Student: How does a binder grip a site where acidic side chains surround exposed hydrophobic ones? The target is an Activator of Hsp90 ATPase homologue 1/2-like C-terminal domain-containing protein from the Terrabacteria group.

Its sequence is: MTINAPVQDVWTTMLNEATYREWTSVFGESSYEGDWNQGSEIRFLGHDGDGSVAGMIATVEENRPNELISLRYTGQVVNGEDDTTSEAAKAFMGSHEKYAFSEFQGATTVDVELDSEDEFVAMFDDAWPPALEKLKEIVETRN

The starting nanobody is: DVQLQASGGGSVQAGGSLRLSCVASQNIDKFLFLGWYRQVPGSQRERVALITKTQILYAGSVEGRFTISRDNAKNSIYLQMNNLKPEDSAVYYCRAFRWTDYWGQGTQVTVSS

Predicted structure:
């Protein structure tokens, strides 16, 4: 996905908590707790069909500002509680998600990759293109 | 709470057909993927068919014989199983995913020679 904006603007808009909620809204209601610092734990949170808090837990494996975010998933949140030990949590643990950024002539290319089981890859392929289009809209209309 | 109710299992001779149904207690349009899985005792549960908003995936062993479909108006997904073989005998589970997994209780399919 190519966005007509400098990489710093794209990076900041993608990761800022308020705008993160905007562009990820295509996945449904979502937010995060934690930070993007390398080595930090971050929780991606939303509400499941019954209104309970649900989410995914990751470690930020790599943060190279304006270049790369790499996440390793370590568990899930079920009914507001961390779950790193169930069979469902173990099925997703070890999955990696990467956001790669490159800038050329004032435009930024964002590449998003997921290394995971086929179910989650199929879901990713559905959801990320419209989410990245929303990110592009936000970044391009604010500058 | 989301509940999935699987049905349609039973006994059938090899070469026969069955149609499994899974009814959700909520709108299935909100799930990111839904699927059918099966398990024989002593084995891990295996994916049979998966449906997302844009894709349908089948296990190689059932491709061409099984068809997954969905009916959003009835909050249901289905598995049409044709040309059944004894090795298809298992408990079949439906699955729905948004943030966490929801699983049906299972329905037994038995295929005799």
């Amino acid at each position: 996905m190519t966005i007509n904006a400098p990489v710093q603007d794209v990076w900041t808009t993608m990761l800022n908590e308020a705008t993160y909620r905007e562009w990820t809204s295509v996945f449904g209601e979502s937010s995060y707790e934690g930070d993007w610092n390398q080595g930090s734990e971050i929780r991606f949170l939303g509400h499941d069909g019954d209104g309970s808090v649900a989410g995914m837990i990751a470690t930020v494996e790599e943060n190279r500002p304006n270049e790369l975010i790499s996440l390793r998933y370590t568990g899930q949140v079920v009914n507001g509680e961390d779950d790193t030990t169930s069979e469902a949590a173990k099925a997703f643990m070890g999955s990696h998600e990467k956001y790669a950024f490159s800038e050329f002539q004032g435009a930024t290319t964002v590449d998003v990759e997921l290394d995971s089981e086929d179910e989650f890859v199929a879901m990713f392929d559905d959801a990320w293109p419209p989410a990245l289009e929303k990110l592009k809209e936000i970044v391009e209309t604010r500058n | 709470d989301v509940q999935l109710q699987a049905s349609g299992g039973g006994s059938v001779q090899a070469g026969g057909s069955l149609r499994l149904s899974c009814v959700a207690s909520q709108n299935i349009d909100k799930f990111l993927f839904l699927g059918w899985y099966r398990q024989v005792p002593g084995s891990q549960r295996e994916r049979v068919a998966l449906i997302t908003k844009t894709q349908i995936l089948y296990a190689g062993s059932v491709e061409g014989r099984f068809t997954i479909s969905r009916d959003n108006a009835k909050n249901s997904i289905y598995l049409q199983m044709n040309n059944l073989k004894p090795e298809d005998s298992a408990v079949y589970y439906c699955r729905a995913f948004r943030w966490t997994d929801y699983w049906g209780q299972g329905t037994q399919v038995t295929v005799s020679s």

Tutor: It has to cover nonpolar surface without stranding charges away from water. None of these binders has been made or tested, so all structures and outcomes are predictions. Numbering runs sequentially along each chain, without an antibody scheme.

Student: The first trial combines T54H, F97I and T100Y. Binder Thr54 hydrogen-bonds to target Asp126, Phe97 rests against target Met56, Phe120 and Met123, and Thr100 meets target Asp48 and Val78. Would this variant be expected to bind less well than the start?

Tutor: Yes, far less well, by prediction. No reliable pose emerges, so the blame cannot be divided.

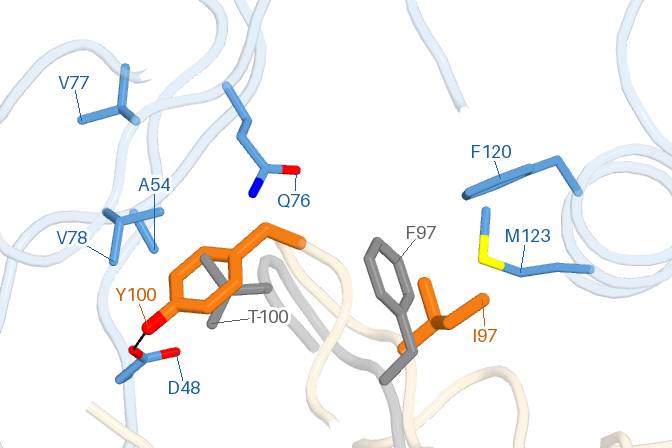
T100Y and F97I are shown with old side chains gray, new ones orange, and target residues, including Asp48, Val78 and Phe120, blue. The close-ups each come from a single predicted structure, whose polar contacts are dashed; the text goes by what most predictions agree on, which may be fewer bonds.

Student: Binder Leu32 touches target Met123, and Phe33 touches target Glu119, Phe120 and Met123. Are L32V and F33L a help, a hindrance, or neither?

Tutor: A predicted hindrance. The binder's placement is uncertain, but smaller side chains may cover that helix poorly.

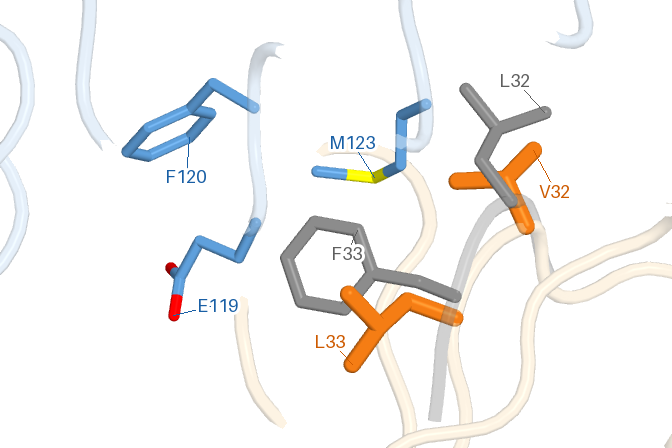
F33L and L32V appear beside target Glu119, Phe120 and Met123.

Student: Binder Asp101 only grazes target Ala88. Would one anticipate weaker predicted binding from D101V?

Tutor: No; better binding is predicted. Valine nestles against target Ala88 and Phe120, a nonpolar spot that probably suits it better than a carboxylate, which is costly to strip of water. This becomes the best design so far.

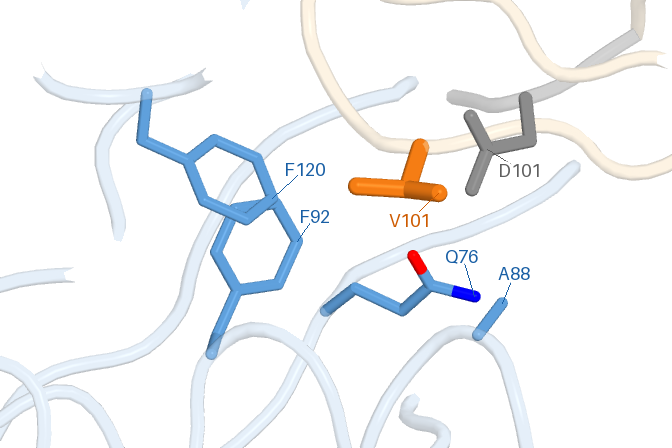
D101V is shown among target Gln76, Ala88, Phe92 and Phe120.

Student: Next come K53H, F97D and W99Q. Binder Lys53 contacts target Asp126, Phe97 occupies its hydrophobic patch, and Trp99 lies across target Phe27 to Ser30, Gly46, His47 and Ala54. A stronger or weaker candidate?

Tutor: Far weaker, the prediction suggests, with no dependable pose. Trading two aromatic side chains for polar ones plausibly sacrifices much packing.

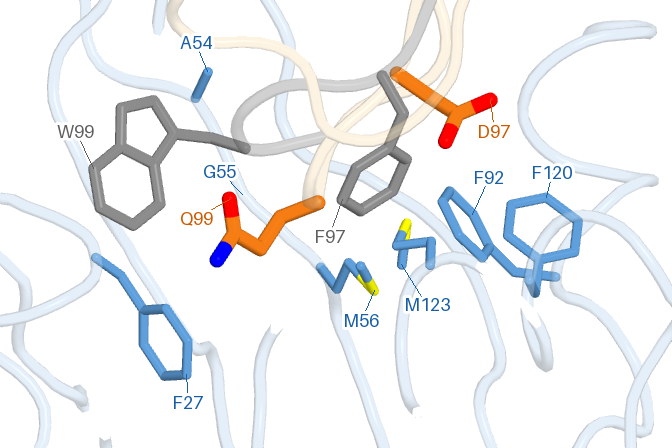
W99Q and F97D are overlaid on the earlier design's pose, near target Phe27, Met56 and Phe120.

Student: Binder Thr52 touches target Ala122 and bonds to Asp126, while binder Phe97 and Val101 share target Phe120. Briefly: T52N, F97L, V101T and binding?

Tutor: They greatly impair predicted binding. The pose is unresolved, so reduced hydrophobic contact is only a guess.

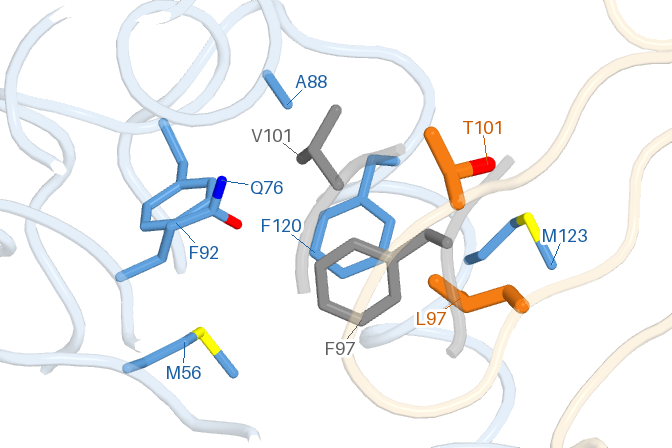
F97L and V101T appear near target Met56, Ala88 and Phe120.

Student: L50K changes a leucine lying against target Glu119, while F97Y and V101I alter those same neighbors of target Phe120. Would this be expected to bind less well than the best design so far?

Tutor: Yes, less well, as modelled. The lysine merely brushes target Ala122 and Met123. The tyrosine keeps target Met123 but exchanges Met56 and Phe120 for Phe124, and the isoleucine meets target Phe92 and Phe120. Binder Arg47 loses its salt bridge to target Glu119, so the changes may unsettle the fit.

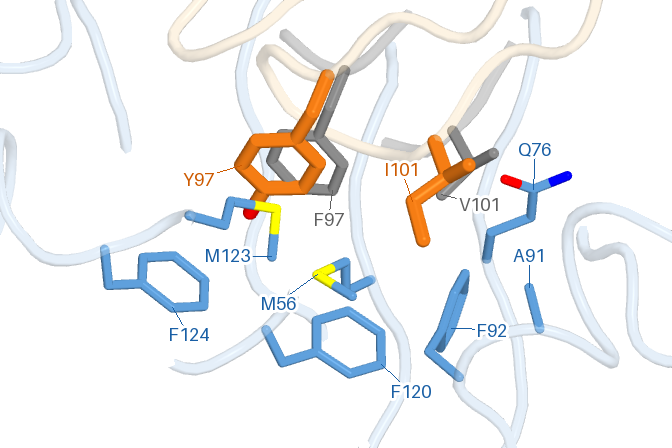
F97Y and V101I are shown with target Phe92, Phe120, Met123 and Phe124.

Student: Binder Thr54 bonds to target Asp126 through both backbone and side chain. What is your verdict on T54Y?

Tutor: Neither help nor hindrance, in the prediction. The side-chain bond goes while the backbone bond and packing remain, suggesting that threonine's hydroxyl is dispensable. The mutation is not kept.

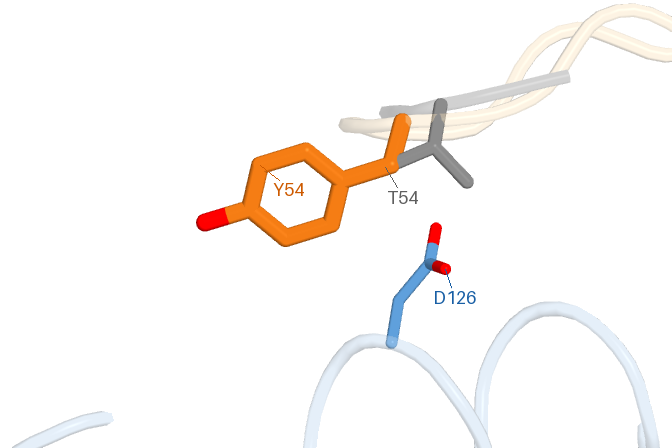
T54Y appears beside target Asp126.

Student: Is weaker binding expected from T52R alone, replacing the threonine that contacts target Ala122 and Asp126?

Tutor: Yes, much weaker binding is predicted. Arginine near aspartate sounds attractive, but there is no trustworthy pose to explain the result.

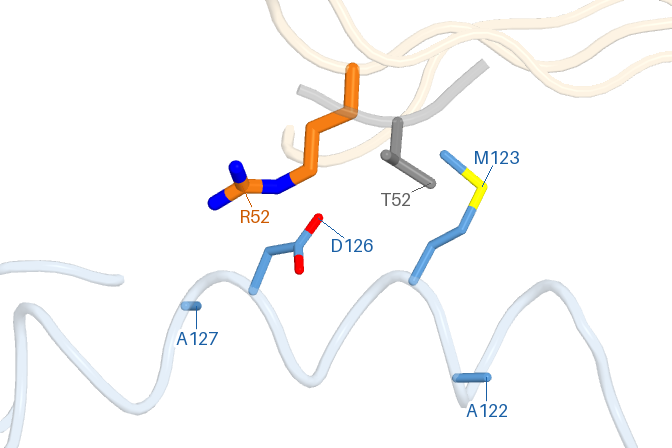
T52R is shown near target Ala122, Met123 and Asp126.

Student: Binder Leu57 has no lasting target contact, and Thr100 now hydrogen-bonds to target Gly55 and Gln76. Do L57E and T100A make a stronger or weaker candidate?

Tutor: Stronger, it seems from the prediction, and both carry forward. The glutamate just skims target Ala122, and the alanine sits against target Gln76. Binder Val101 gains a backbone bond to that glutamine, and Tyr102 gains contact with target Val78. A smaller residue may let the loop settle, though neither mutation is isolated.

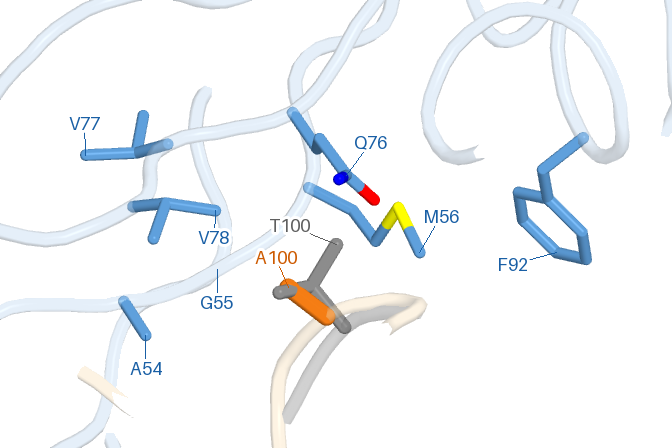
T100A appears among target Gly55, Gln76 and Val78.

Student: Binder Gln26 contacts target Asp48, Gly49 and Asp50, Leu32 touches target Met123, and Trp99 covers its broad patch. Briefly: Q26L, L32I, W99R and binding?

Tutor: They impair computed binding. The new leucine touches only target Asp50, without glutamine's hydrogen bonds, while the isoleucine retains target Met123. The arginine bonds to the backbone of target Glu29 and His47 but covers less than tryptophan. Either loss could matter.

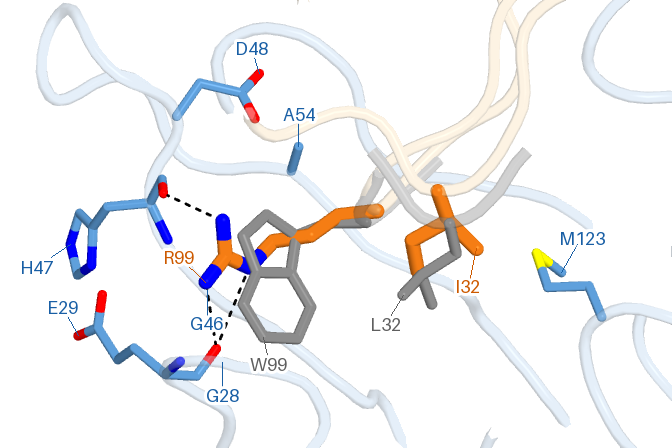
W99R and L32I are shown with target Glu29, His47 and Met123.

Student: Q26K replaces that same glutamine, and K53N a lysine whose backbone bonds to target Asp126. Would this variant be predicted to bind less well?

Tutor: No, it is predicted to bind about as well, and is not kept. The asparagine preserves the backbone bond, and the new lysine forms salt bridges with target Asp48 and Asp50. Binder Asp1 loses its backbone bonds in that region, perhaps cancelling the gain.

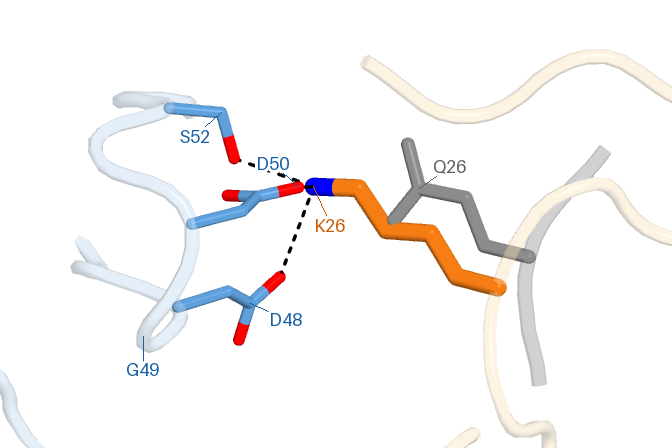
Q26K appears beside target Asp48, Asp50 and Ser52.

Student: Binder Arg98 bonds to the backbone of target Phe27, and Ala100 touches target Gln76. Your verdict on R98K with A100G?

Tutor: A large predicted hindrance, leaving no convincing pose. Lysine may not reproduce arginine's bonding geometry, and glycine may loosen the loop.

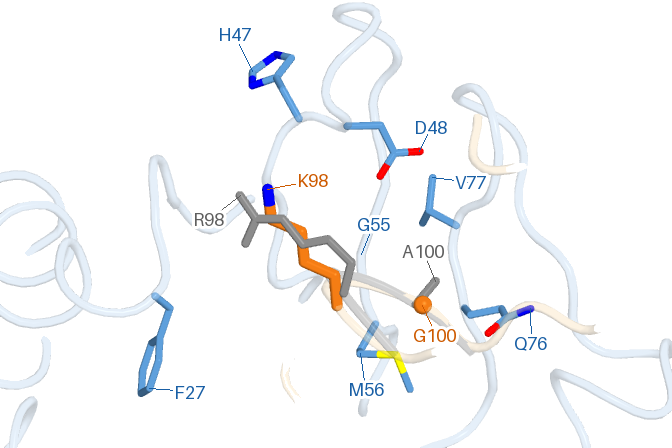
A100G and R98K are shown near target Phe27, Gly55 and Gln76.

Student: Binder Ile28 and Lys30 make no consistent target contact, while Thr52 bonds to target Asp126. Would one anticipate weaker computed binding from I28V, K30D and T52R together?

Tutor: No; better binding is expected, and all three carry forward. The arginine lies along target Ala122 and Met123 and forms a salt bridge with Asp126, while binder Lys53 and Thr54 lose their bonds to that aspartate. Binder Val28 and Asp30 still lack steady contacts. T52R alone fares badly in the earlier design, so its value seems to depend on these companions or on L57E and T100A. The contacts do not reveal how.

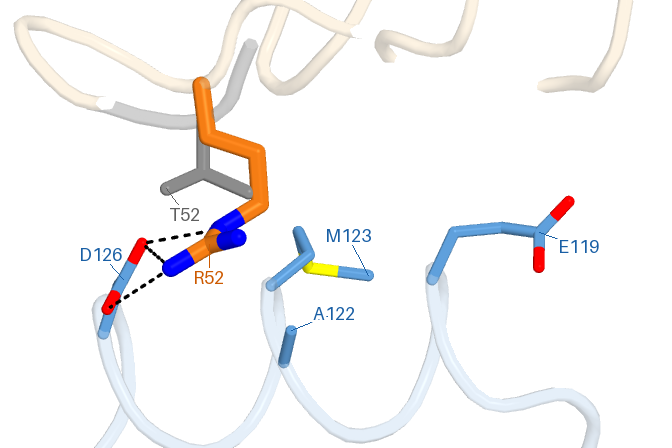
T52R appears with target Glu119, Ala122, Met123 and Asp126.

Student: R98Y replaces the arginine bonded to the backbone of target Phe27. Stronger or weaker?

Tutor: Much weaker, as modelled, although tyrosine keeps that bond. Binder Asp1 and Val2 lose contacts with target Asp48 as others appear elsewhere. Removing positive charge near an acidic surface may contribute, but charge alone cannot explain the earlier trial containing lysine.

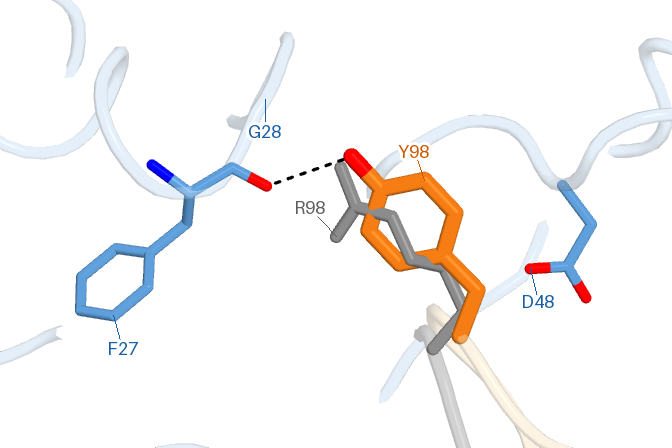
R98Y is shown beside target Phe27, Gly28 and Asp48.

Student: Binder Tyr102 bonds to target Asp48 and leans on target Val78. Briefly: Y102T and binding?

Tutor: Essentially no predicted effect. Threonine makes no persistent contact, so the tyrosine's interactions probably add little net benefit. The best design so far keeps its tyrosine.

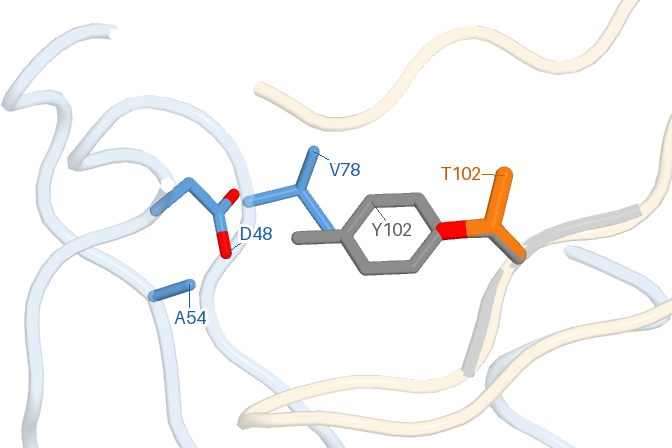
Y102T appears near target Asp48, Ala54 and Val78.

Student: Binder Trp99 still spans its patch, bonding to the backbone of target His47, and Val101 touches target Ala88 and Phe120. Would the W99Y, V101L variant be expected to bind less well?

Tutor: Yes, less well, by prediction. Tyrosine bonds to the backbone of target Glu29 but covers less of that loop, and leucine exchanges target Ala88 for Phe92. Binder Tyr37 also loses its bond to target Glu119. Shape seems to matter beyond simple hydrophobicity.

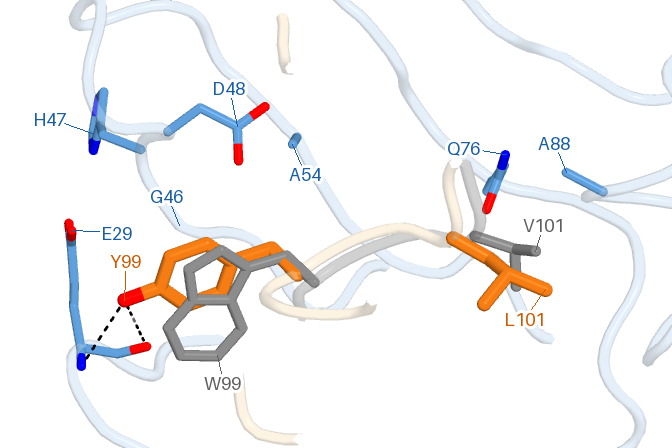
W99Y and V101L are shown with target Glu29, His47, Gln76 and Ala88.

Student: And your verdict on F97L, W99F and V101D, changing those same two residues plus the phenylalanine against target Met56, Phe120 and Met123?

Tutor: A large hindrance is expected. Leucine no longer reaches target Met56, phenylalanine lacks tryptophan's bond to target His47, and aspartate gives up target Phe120. Thinner packing is the likely cause, and the earlier D101V trial suggests that restoring aspartate contributes.

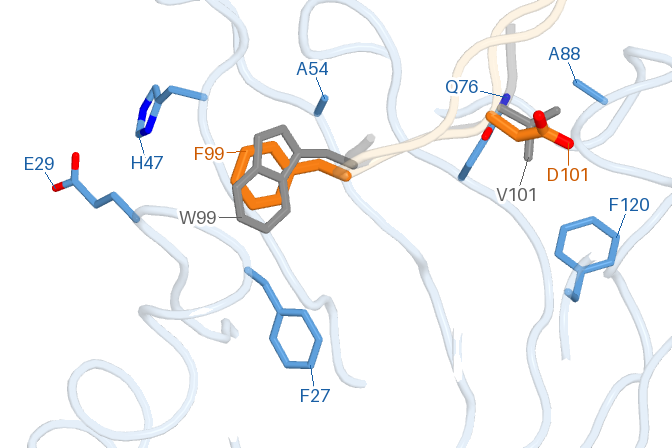
W99F and V101D appear among target Phe27, His47, Ala88 and Phe120.

Student: Binder Arg95 forms salt bridges with target Glu117 and Glu119 and touches Phe120. Is weaker binding expected from R95V?

Tutor: Yes, weaker binding is predicted. Valine retains contact with target Phe120 but cannot pair with the glutamates, which probably explains the cost.

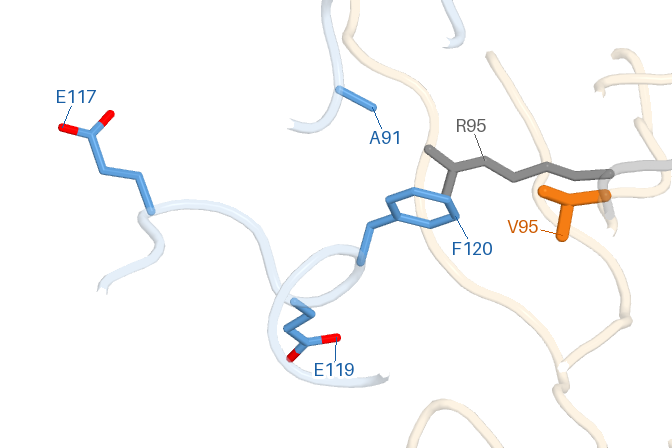
R95V is shown near target Glu117, Glu119 and Phe120.

Student: Which design is best overall?

Tutor: The one carrying I28V, K30D, T52R, L57E, T100A and D101V. It is predicted to bind far better than the start, with a confidently modelled interface.

Its sequence is: DVQLQASGGGSVQAGGSLRLSCVASQNVDDFLFLGWYRQVPGSQRERVALIRKTQIEYAGSVEGRFTISRDNAKNSIYLQMNNLKPEDSAVYYCRAFRWAVYWGQGTQVTVSS

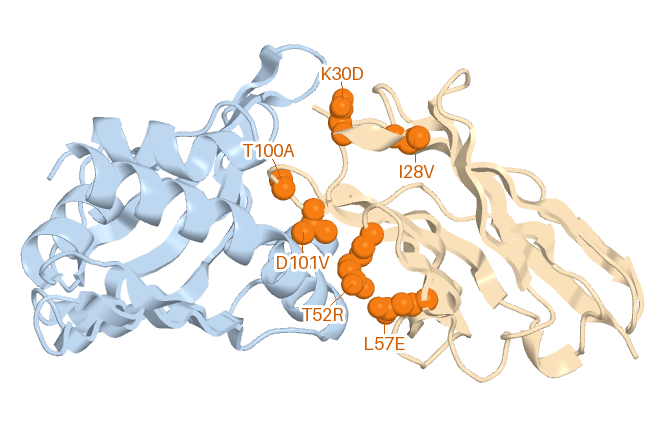
The whole final complex shows the target in pale blue, the binder in pale orange, and side chains that differ from the start as orange spheres.

Student: So what does this target want from a binder?

Tutor: The predictions favor a closely fitted hydrophobic center. Binder Phe33 and Phe97 cover target Phe120 and Met123, Val101 fits between target Ala88 and Phe120, and Trp99 supplies a broad ring and a hydrogen bond to target His47. Valine has the clearest support, since the aromatics change only in combinations. Alanine appears to suit binder position 100.

Around that center, they favor partners for the acids: binder Arg95 for target Glu117 and Glu119, supported by binder Tyr37 and Arg47, and binder Arg52 for target Asp126, though only in a suitable sequence context. Binder Arg98 is worth preserving, while positions 54 and 102 tolerate the replacements tried.

They argue against shrinking the central aromatics, putting carboxylates against the hydrophobic patch, or assuming that an extra salt bridge must improve predicted binding.